# Residue by Residue: A Minibinder Against a Rotifer Homeobox Domain

What is the target? It is a homeobox domain-containing protein from the rotifer Rotaria magnacalcarata, and the sequence here may be one domain of it. Homeodomains are small helical folds, best known for binding DNA.

Target sequence: MDYYYTSCEFFTQCATVTLRVYLEITNVEKKLTDEQVQYLHEYYTMNQIPEPIEIDAIAKHWNIDDFDLSNWFFSRYMIDRAVEQRRFEAKRIAA

What does the site look like? It is mostly helical, with a greasy centre and a charged rim. Phe10, Val17, Val21, Phe67, Phe74 and Met78 of the target offer hydrophobic surface. Around them lie acidic residues, Glu24, Asp56, Asp65 and Asp66, and basic ones, Arg20 and Arg81.

What meets it? The binder is an 87-residue minibinder that uses two of its helices, helix 1 and helix 3. This is the first parent, the design against which replacements are compared:

Starting design: SSLAQALEFIDRLYETISRLIRRVVGDHPELQRMLRDLYEFIRERAETEPNADAYAMEVHLKFIAIARAKTAEEIRAAIREIARRVQ

The two are predicted to dock like this:
Amino acid sequence: MDYYYTSCEFFTQCATVTLRVYLEITNVEKKLTDEQVQYLHEYYTMNQIPEPIEIDAIAKHWNIDDFDLSNWFFSRYMIDRAVEQRRFEAKRIAA
Amino acid sequence: SSLAQALEFIDRLYETISRLIRRVVGDHPELQRMLRDLYEFIRERAETEPNADAYAMEVHLKFIAIARAKTAEEIRAAIREIARRVQ
Repeated sequence: MDYYYTSCEFFTQCATVTLRVYLEITNVEKKLTDEQVQYLHEYYTMNQIPEPIEIDAIAKHWNIDDFDLSNWFFSRYMIDRAVEQRRFEAKRIAA
Repeated sequence: SSLAQALEFIDRLYETISRLIRRVVGDHPELQRMLRDLYEFIRERAETEPNADAYAMEVHLKFIAIARAKTAEEIRAAIREIARRVQ
């Protein structure tokens, strides 16, 4: 009983929270140019969790709020963890 | 581990918000103590959450309200509201 309830609630809660976190990515990207968004995606490929000093440098260069960049990286990292968890579960089921 | 990664995320989030508060209102010991008390409660509760990753995401979303505050009064109100909701 508790196992099935916990497992079902986990997937439902994770999907709902993940959508809200994804919206944070979208909200930040609305404030950026396409070139800046592409830069962030490439940066993230090389360094998923930039140090605060790295964030500060990018924000100064672009003259934007450094928390918006922190929010983008935090949100992107958590989304990727959620997607990775779903892929592991899908592979277990499809076996 | 998933719990260890969630705790590290919460720690990084706390440090980011603490730094932001200093930028907005300067050295403000009361607000920093309020934030640290909230952070310690959140960190302790994360250890008993069935889904630490989902909890870390909820914490992230809640802390955004602090990051959008522009005055000490708004910061104080945001911290109090988060503390009320997590208790």

How is each variant judged? Structures and outcomes alike are computed, not measured: every verdict on binding is a prediction that rests on a modelled interface. Whether any of these designs binds in reality is unknown.

## 1. R12N

What happens when Arg12, on the binder's helix 1, becomes asparagine? The variant is predicted to bind far worse, so the parent is kept. In the parent, the Arg12 side chain hydrogen-bonds to the backbone of the target's Pro50 and packs against Phe74. With Asn12 the model finds no dependable placement. Asparagine is shorter and uncharged, so it probably cannot cover both contacts.

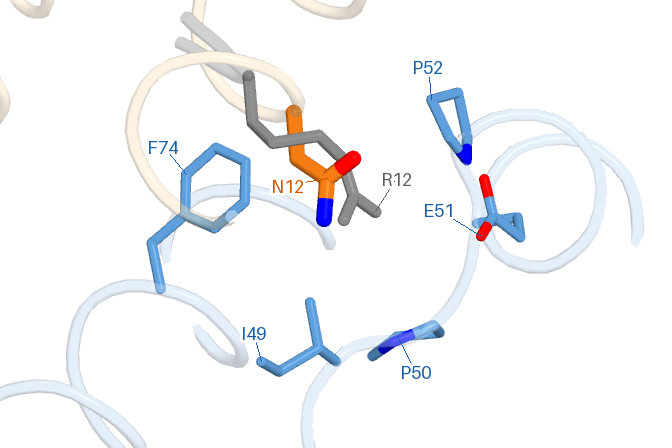
R12N on the binder, near Ile49, Pro50, Glu51, Pro52 and Phe74 of the target, with the old side chain in gray, the new one in orange and the target's residues in blue. Only one of the repeated predictions is pictured each time, with dashes for its possible hydrogen bonds; the discussion ignores those that don't recur across predictions.

## 2. F9Y, A56V, L61I

Can three modest replacements, F9Y on helix 1 with A56V and L61I on helix 3, be made together? This variant is expected to be a weaker binder, and the parent stays. Phe9 packs on the target's Phe74 and Met78, Leu61 on Arg20 and Val21, while Ala56 only grazes Met78. The new side chains have no trustworthy modelled contacts. One possible reason is that Tyr9 brings a polar hydroxyl to a greasy patch, but the three changes cannot be told apart.

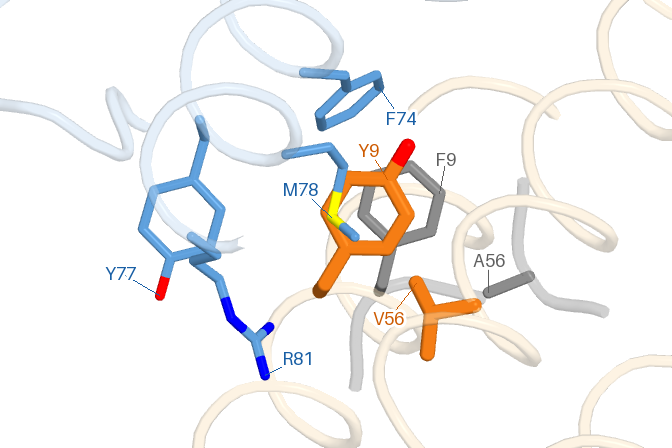
F9Y and A56V on the binder, near Phe74, Tyr77, Met78 and Arg81 of the target.

## 3. F9T, M57I, H60N

What if position 9 becomes threonine, while helix 3 takes M57I and H60N? The variant scores far below the parent in the predictions and is not carried forward. Phe9 covers the target's Phe74 and Met78. Met57 packs on Val17, Val21 and Met78, and His60 hydrogen-bonds to Asn71 and Ser75 while resting on Asn71 and Phe74. None of the replacements settles into a reliable position. Losing the aromatic ring at position 9 may well contribute, though the blame cannot be divided.

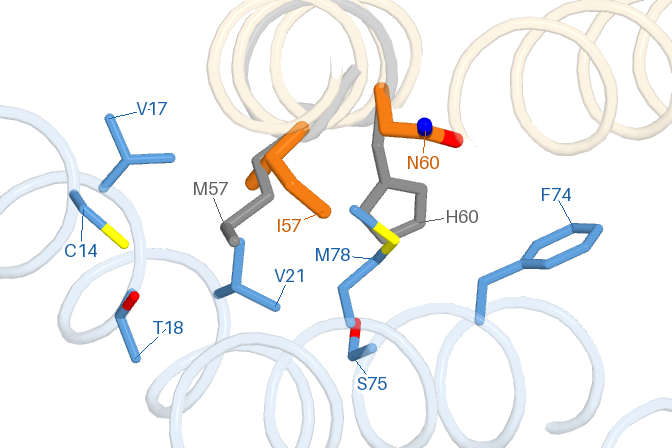
M57I and H60N, with the variant laid onto the earlier design's pose, near Cys14, Val17, Thr18, Val21, Phe74, Ser75 and Met78 of the target.

## 4. R19G

Does the binder need a side chain at position 19 of helix 1, or will glycine do? With R19G, the variant is predicted to bind worse, and the parent keeps its arginine. Arg19 forms salt bridges with the target's Asp56 and Asp66. Glycine has no side chain with which to replace them, and the modelled interface loses its certainty. The lost charge pairing is a likely cause.

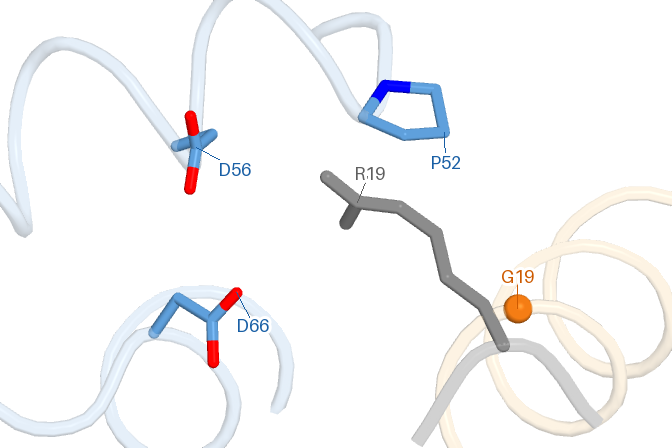
R19G on the binder, near Pro52, Asp56 and Asp66 of the target.

## 5. A6F

Is there room for a large aromatic ring at position 6 of helix 1? With A6F, the variant scores far below the parent, by prediction, and is dropped. Ala6 makes only slight contact with the target's Arg81, so little is lost by removing it. Phe6, however, gets no dependable pose. A side chain this much larger may simply not fit so close to the target.

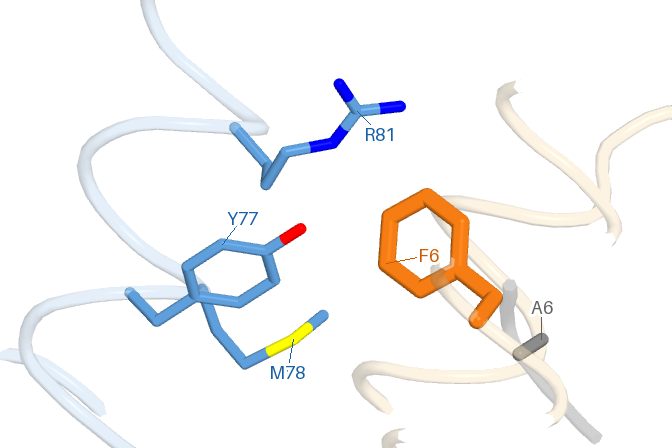
A6F on the binder, near Tyr77, Met78 and Arg81 of the target.

## 6. R23F, L61I, R68Q

What follows when two arginines go at once, through R23F on helix 1 and R68Q on helix 3, alongside L61I? The variant is expected to be a much weaker binder, and the parent is unchanged. Arg23 pairs with the target's Asp65 and Asp66, Arg68 pairs with Glu24, and Leu61 packs on Arg20 and Val21. No replacement has a contact that can be relied on. Phenylalanine and glutamine are both uncharged, so lost salt bridges are a plausible reason, with L61I as a possible accomplice.

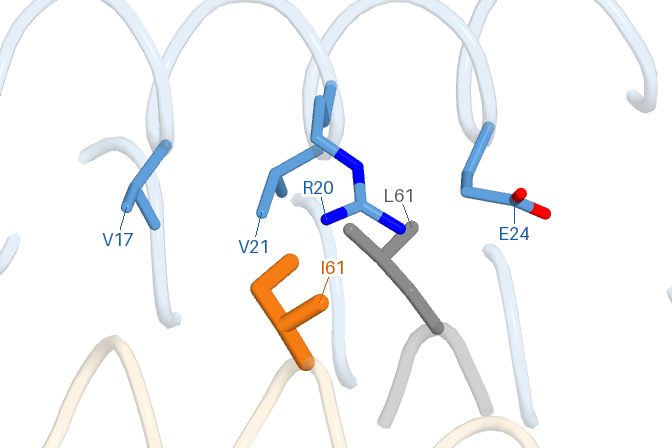
L61I on the binder, near Val17, Arg20, Val21 and Glu24 of the target.

## 7. Q5R, R19K, N51E

Can charge be rearranged with Q5R and R19K on helix 1 and N51E in a loop? The variant is predicted to bind worse, and the parent remains. Gln5 hydrogen-bonds to the target's Arg81 and packs on it, Arg19 makes its salt bridges with Asp56 and Asp66, and Asn51 packs on Phe10. The model is unsure where the new side chains go. Arg5 would put a positive charge beside Arg81, which may repel it. Lys19 keeps its charge, but its own effect is hidden by the company it keeps.

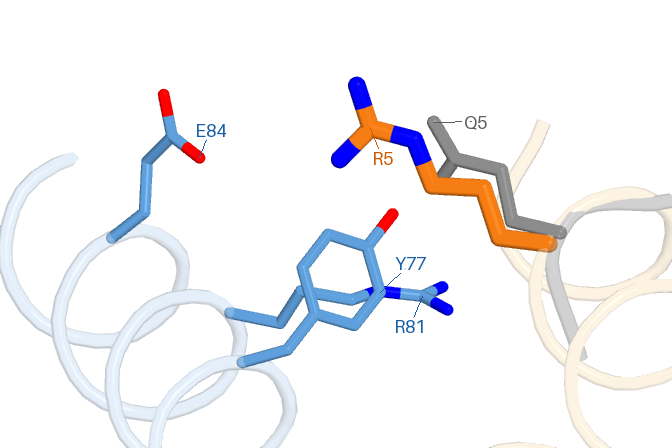
Q5R, with the variant laid onto the earlier design's pose, near Tyr77, Arg81 and Glu84 of the target.

## 8. Q5Y, R23H, E58A

How does the binder fare with Q5Y and R23H on helix 1 and E58A on helix 3? By prediction the variant scores far below the parent, which is retained. Gln5 contacts the target's Arg81, Arg23 forms salt bridges with Asp65 and Asp66, and Glu58 pairs with Arg20 while packing on Val17. These contacts have no reliable successors. Alanine cannot form a salt bridge and histidine is mostly neutral, so weakened charge pairing is a reasonable guess for the group as a whole.

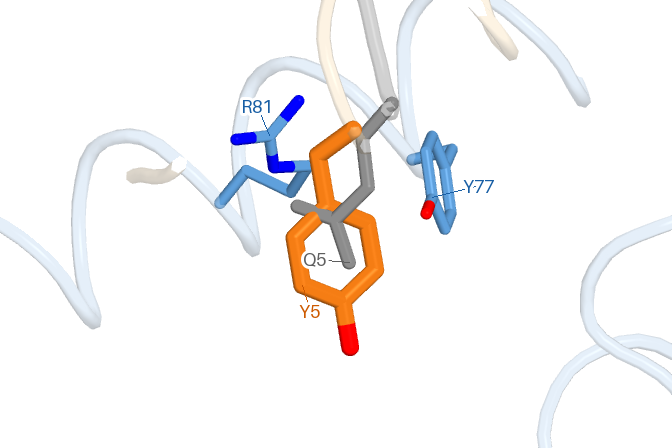
Q5Y on the binder, near Tyr77 and Arg81 of the target.

## 9. T16V, R19H, L61Y

What do T16V and R19H on helix 1 do when joined by L61Y on helix 3? The variant is expected to be a weaker binder than the parent, so none of the three is kept. Thr16 packs on the target's Phe67 and Phe74, Arg19 pairs with Asp56 and Asp66, and Leu61 lies against Arg20 and Val21. The altered interface is not modelled with any assurance. Histidine, mostly uncharged, is probably a poor partner for two aspartates, but the other changes may matter as much.

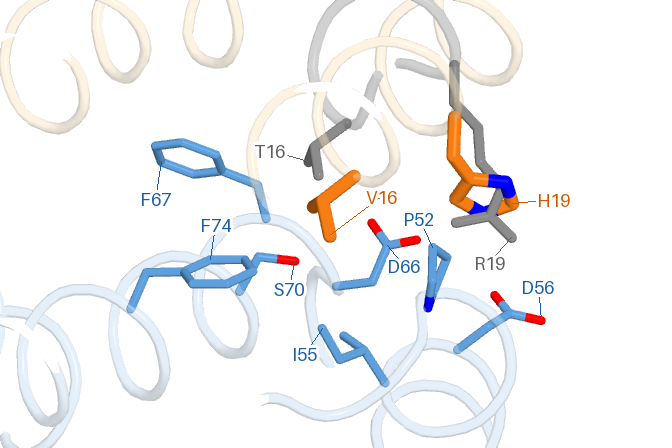
T16V and R19H on the binder, near Pro52, Ile55, Asp56, Asp66, Phe67, Ser70 and Phe74 of the target.

## 10. A56G

Does one methyl group matter at position 56 of helix 3? With A56G alone, the variant is predicted to bind worse, and the parent holds its place. Ala56 touches the target's Met78 only lightly, and Gly56 has no dependable pose. So slight a contact hardly explains the drop. Glycine also makes helices more flexible, which may be part of the answer.

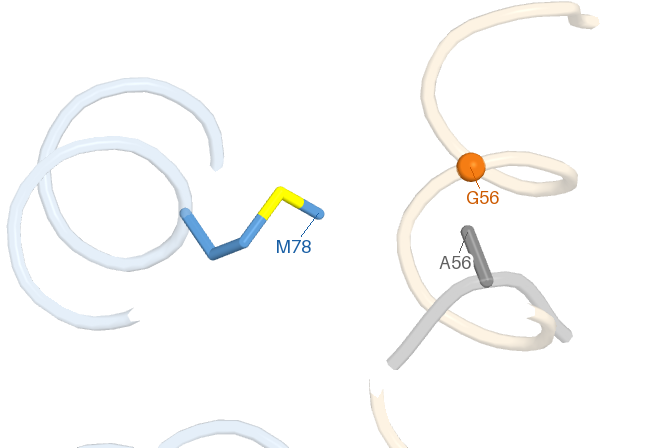
A56G on the binder, near Met78 of the target.

## 11. S2D

Can a negative charge at position 2, near the start of helix 1, make use of the target's Arg81? With S2D, the variant scores level with the parent in the predictions, and the parent, with Ser2, is kept. The backbone of residue 2 hydrogen-bonds to Arg81 in both designs, and Asp2 adds a salt bridge to the same arginine. Elsewhere, Arg12 loses its hydrogen bond to the backbone of Pro50, and Arg23 its salt bridge with Asp65. These losses may offset the gain.

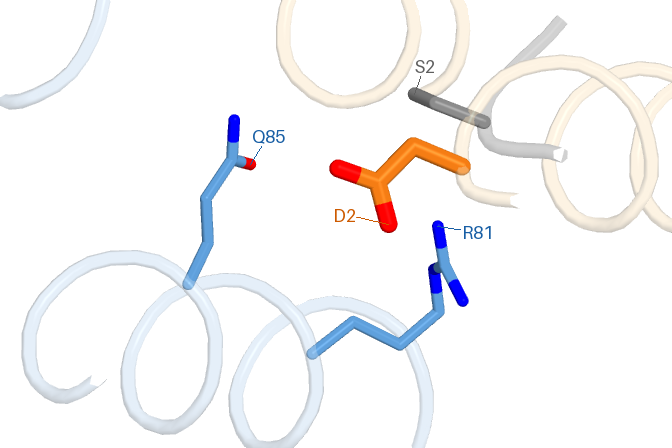
S2D on the binder, near Arg81 and Gln85 of the target.

## 12. L13F, A56V, I64F

Would larger hydrophobic side chains fill the interface better, with L13F on helix 1 and A56V and I64F on helix 3? This variant is expected to be a far weaker binder, and the parent stays. Leu13 packs on the target's Phe74, Ile64 on Glu24 and Phe67, and Ala56 just brushes Met78. The enlarged side chains are not placed with confidence. All three add bulk, so crowding is a fair inference, though not one that singles out a culprit.

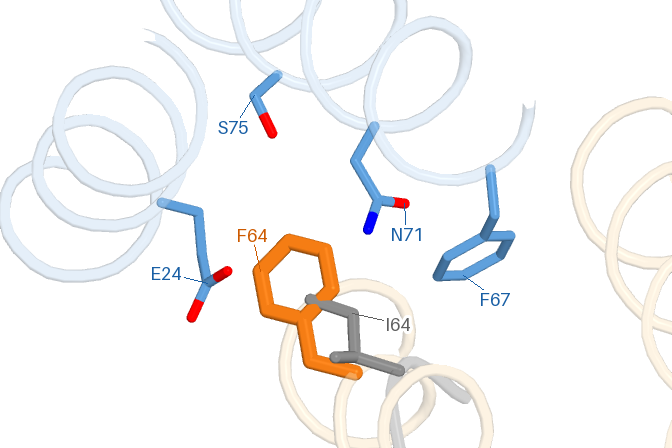
I64F on the binder, near Glu24, Phe67, Asn71 and Ser75 of the target.

## 13. L13M, I17V, L61H

What if L13M and I17V on helix 1 are combined with L61H on helix 3? The variant is predicted to bind much worse, and the parent is untouched. Leu13 and Ile17 pack on the target's Phe74 and Phe67 respectively, and Leu61 on Arg20 and Val21. The model gives no firm contacts for their replacements. Polar His61 may suit Val21 less well than leucine does, but the test does not isolate it.

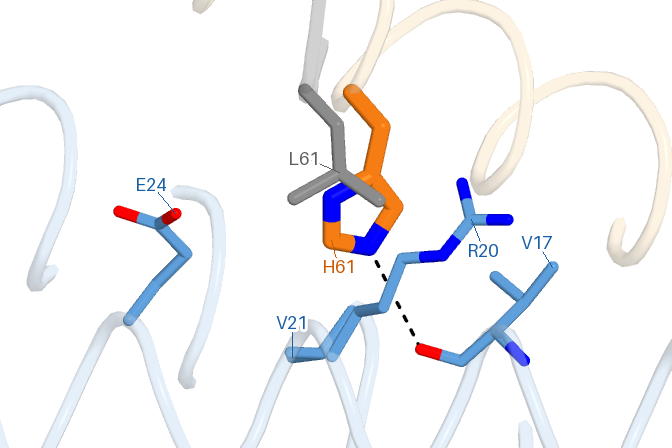
L61H on the binder, near Val17, Arg20, Val21 and Glu24 of the target.

## 14. L13E

Can position 13 of helix 1 carry a charge, with L13E as the only replacement? The variant is predicted to bind better, and it becomes the new parent. Leu13 packs on the target's Phe74, whereas Glu13 merely skims Phe67. Elsewhere Phe9 now packs on Ile49 and Asp53 on Met78, while Ser2 and Gln5 lose their contacts with Arg81. This mixed exchange does not clearly explain the gain.

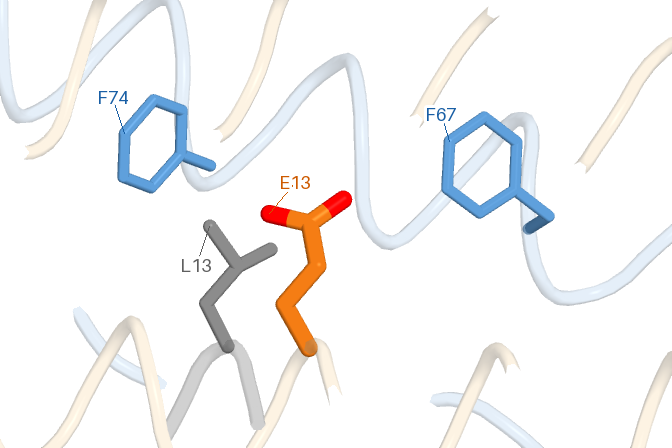
L13E on the binder, near Phe67 and Phe74 of the target.

## 15. E49R

Does a loop residue away from the interface matter, when E49R reverses its charge? Against the parent that carries Glu13, the variant scores far below in the predictions and is set aside. Glu49 has no steady contact with the target, and Arg49 has no reliable pose. The contacts therefore leave the size of the drop unexplained.

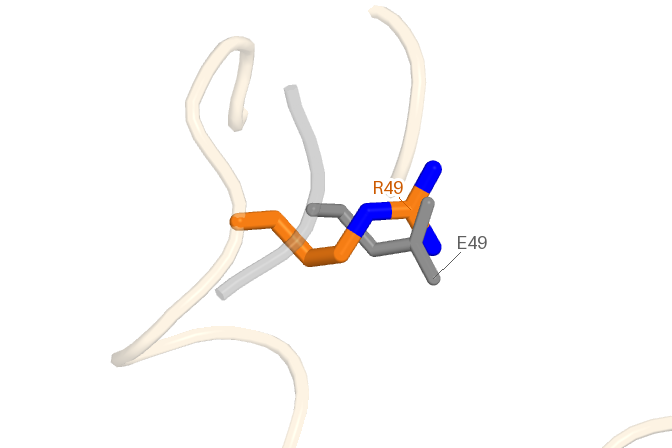
E49R on the binder, with no target residue close enough to be drawn.

## 16. E8R, N51D, K62L

What do E8R on helix 1, N51D in a loop and K62L on helix 3 do together? The variant is expected to be a far stronger binder, and all three replacements join Glu13 in the new parent. Glu8 has no steady target contact, but Arg8 packs on the target's Ile49. Asn51 grazes Cys14, Asp51 grazes Phe10 and Gln85, and position 62 stays out of contact throughout.

The binder also shifts its pose. Gln5 and Arg12 now pack on Ile49, and Arg12 on Phe74 too. In exchange, Phe9 leaves Ile49, Arg23 loses its salt bridge with Asp66, and Asp53 its packing on Met78. The long side chain of Arg8 may help to cover Ile49, but the three changes are not separated.

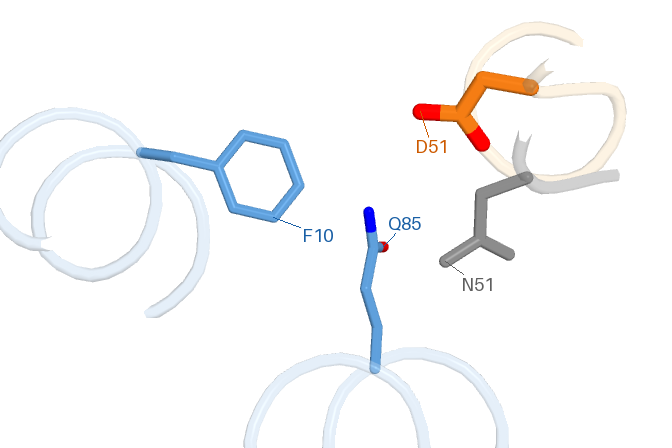
N51D, with the old binder laid onto the new pose, near Phe10 and Gln85 of the target.

## The best design

Which design ends up on top? It is the last parent, carrying E8R, L13E, N51D and K62L, and it is predicted to bind far better than the starting design.

Final design: SSLAQALRFIDREYETISRLIRRVVGDHPELQRMLRDLYEFIRERAETEPDADAYAMEVHLLFIAIARAKTAEEIRAAIREIARRVQ

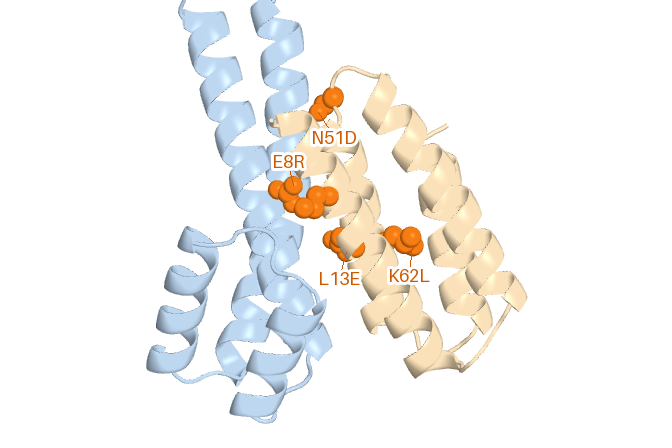
The whole final complex, with the target in pale blue, the binder in pale orange and the side chains that differ from the start as orange spheres.

## What does this target want from a binder?

The predictions favor a helix 1 that pairs greasy contacts with positive charge. Phe9 covers the target's Phe74, Tyr77 and Met78, while Thr16 and Leu20 meet Phe67. Arg12 reaches Ile49, Pro52 and Phe74 and pairs with Glu51; asparagine there, tested alone, is predicted to be far worse. Arg19 and Arg23 answer Asp66 and Asp65. Glycine at 19 does worse on its own, while the other replacements at 19 and 23 fail only in company.

On helix 3, the favored design keeps Met57 against Val17, Val21 and Met78, His60 hydrogen-bonded to Ser75, Leu61 on Val17, and Arg68 paired with Glu24. Asp53 pairs with Arg81. Every replacement tried at 57, 60, 61 and 68 belongs to a losing group, so caution there is sensible but not proven necessary.

What is best avoided? Tested singly, phenylalanine at 6, glycine at 56 and arginine at 49 all lower the prediction, the last for no visible reason. Glutamate at 13 is favored over leucine, so a greasy residue is not always the better choice beside Phe74. Arginine at 8, over Ile49, looks promising, but its credit is shared with the two replacements made alongside it.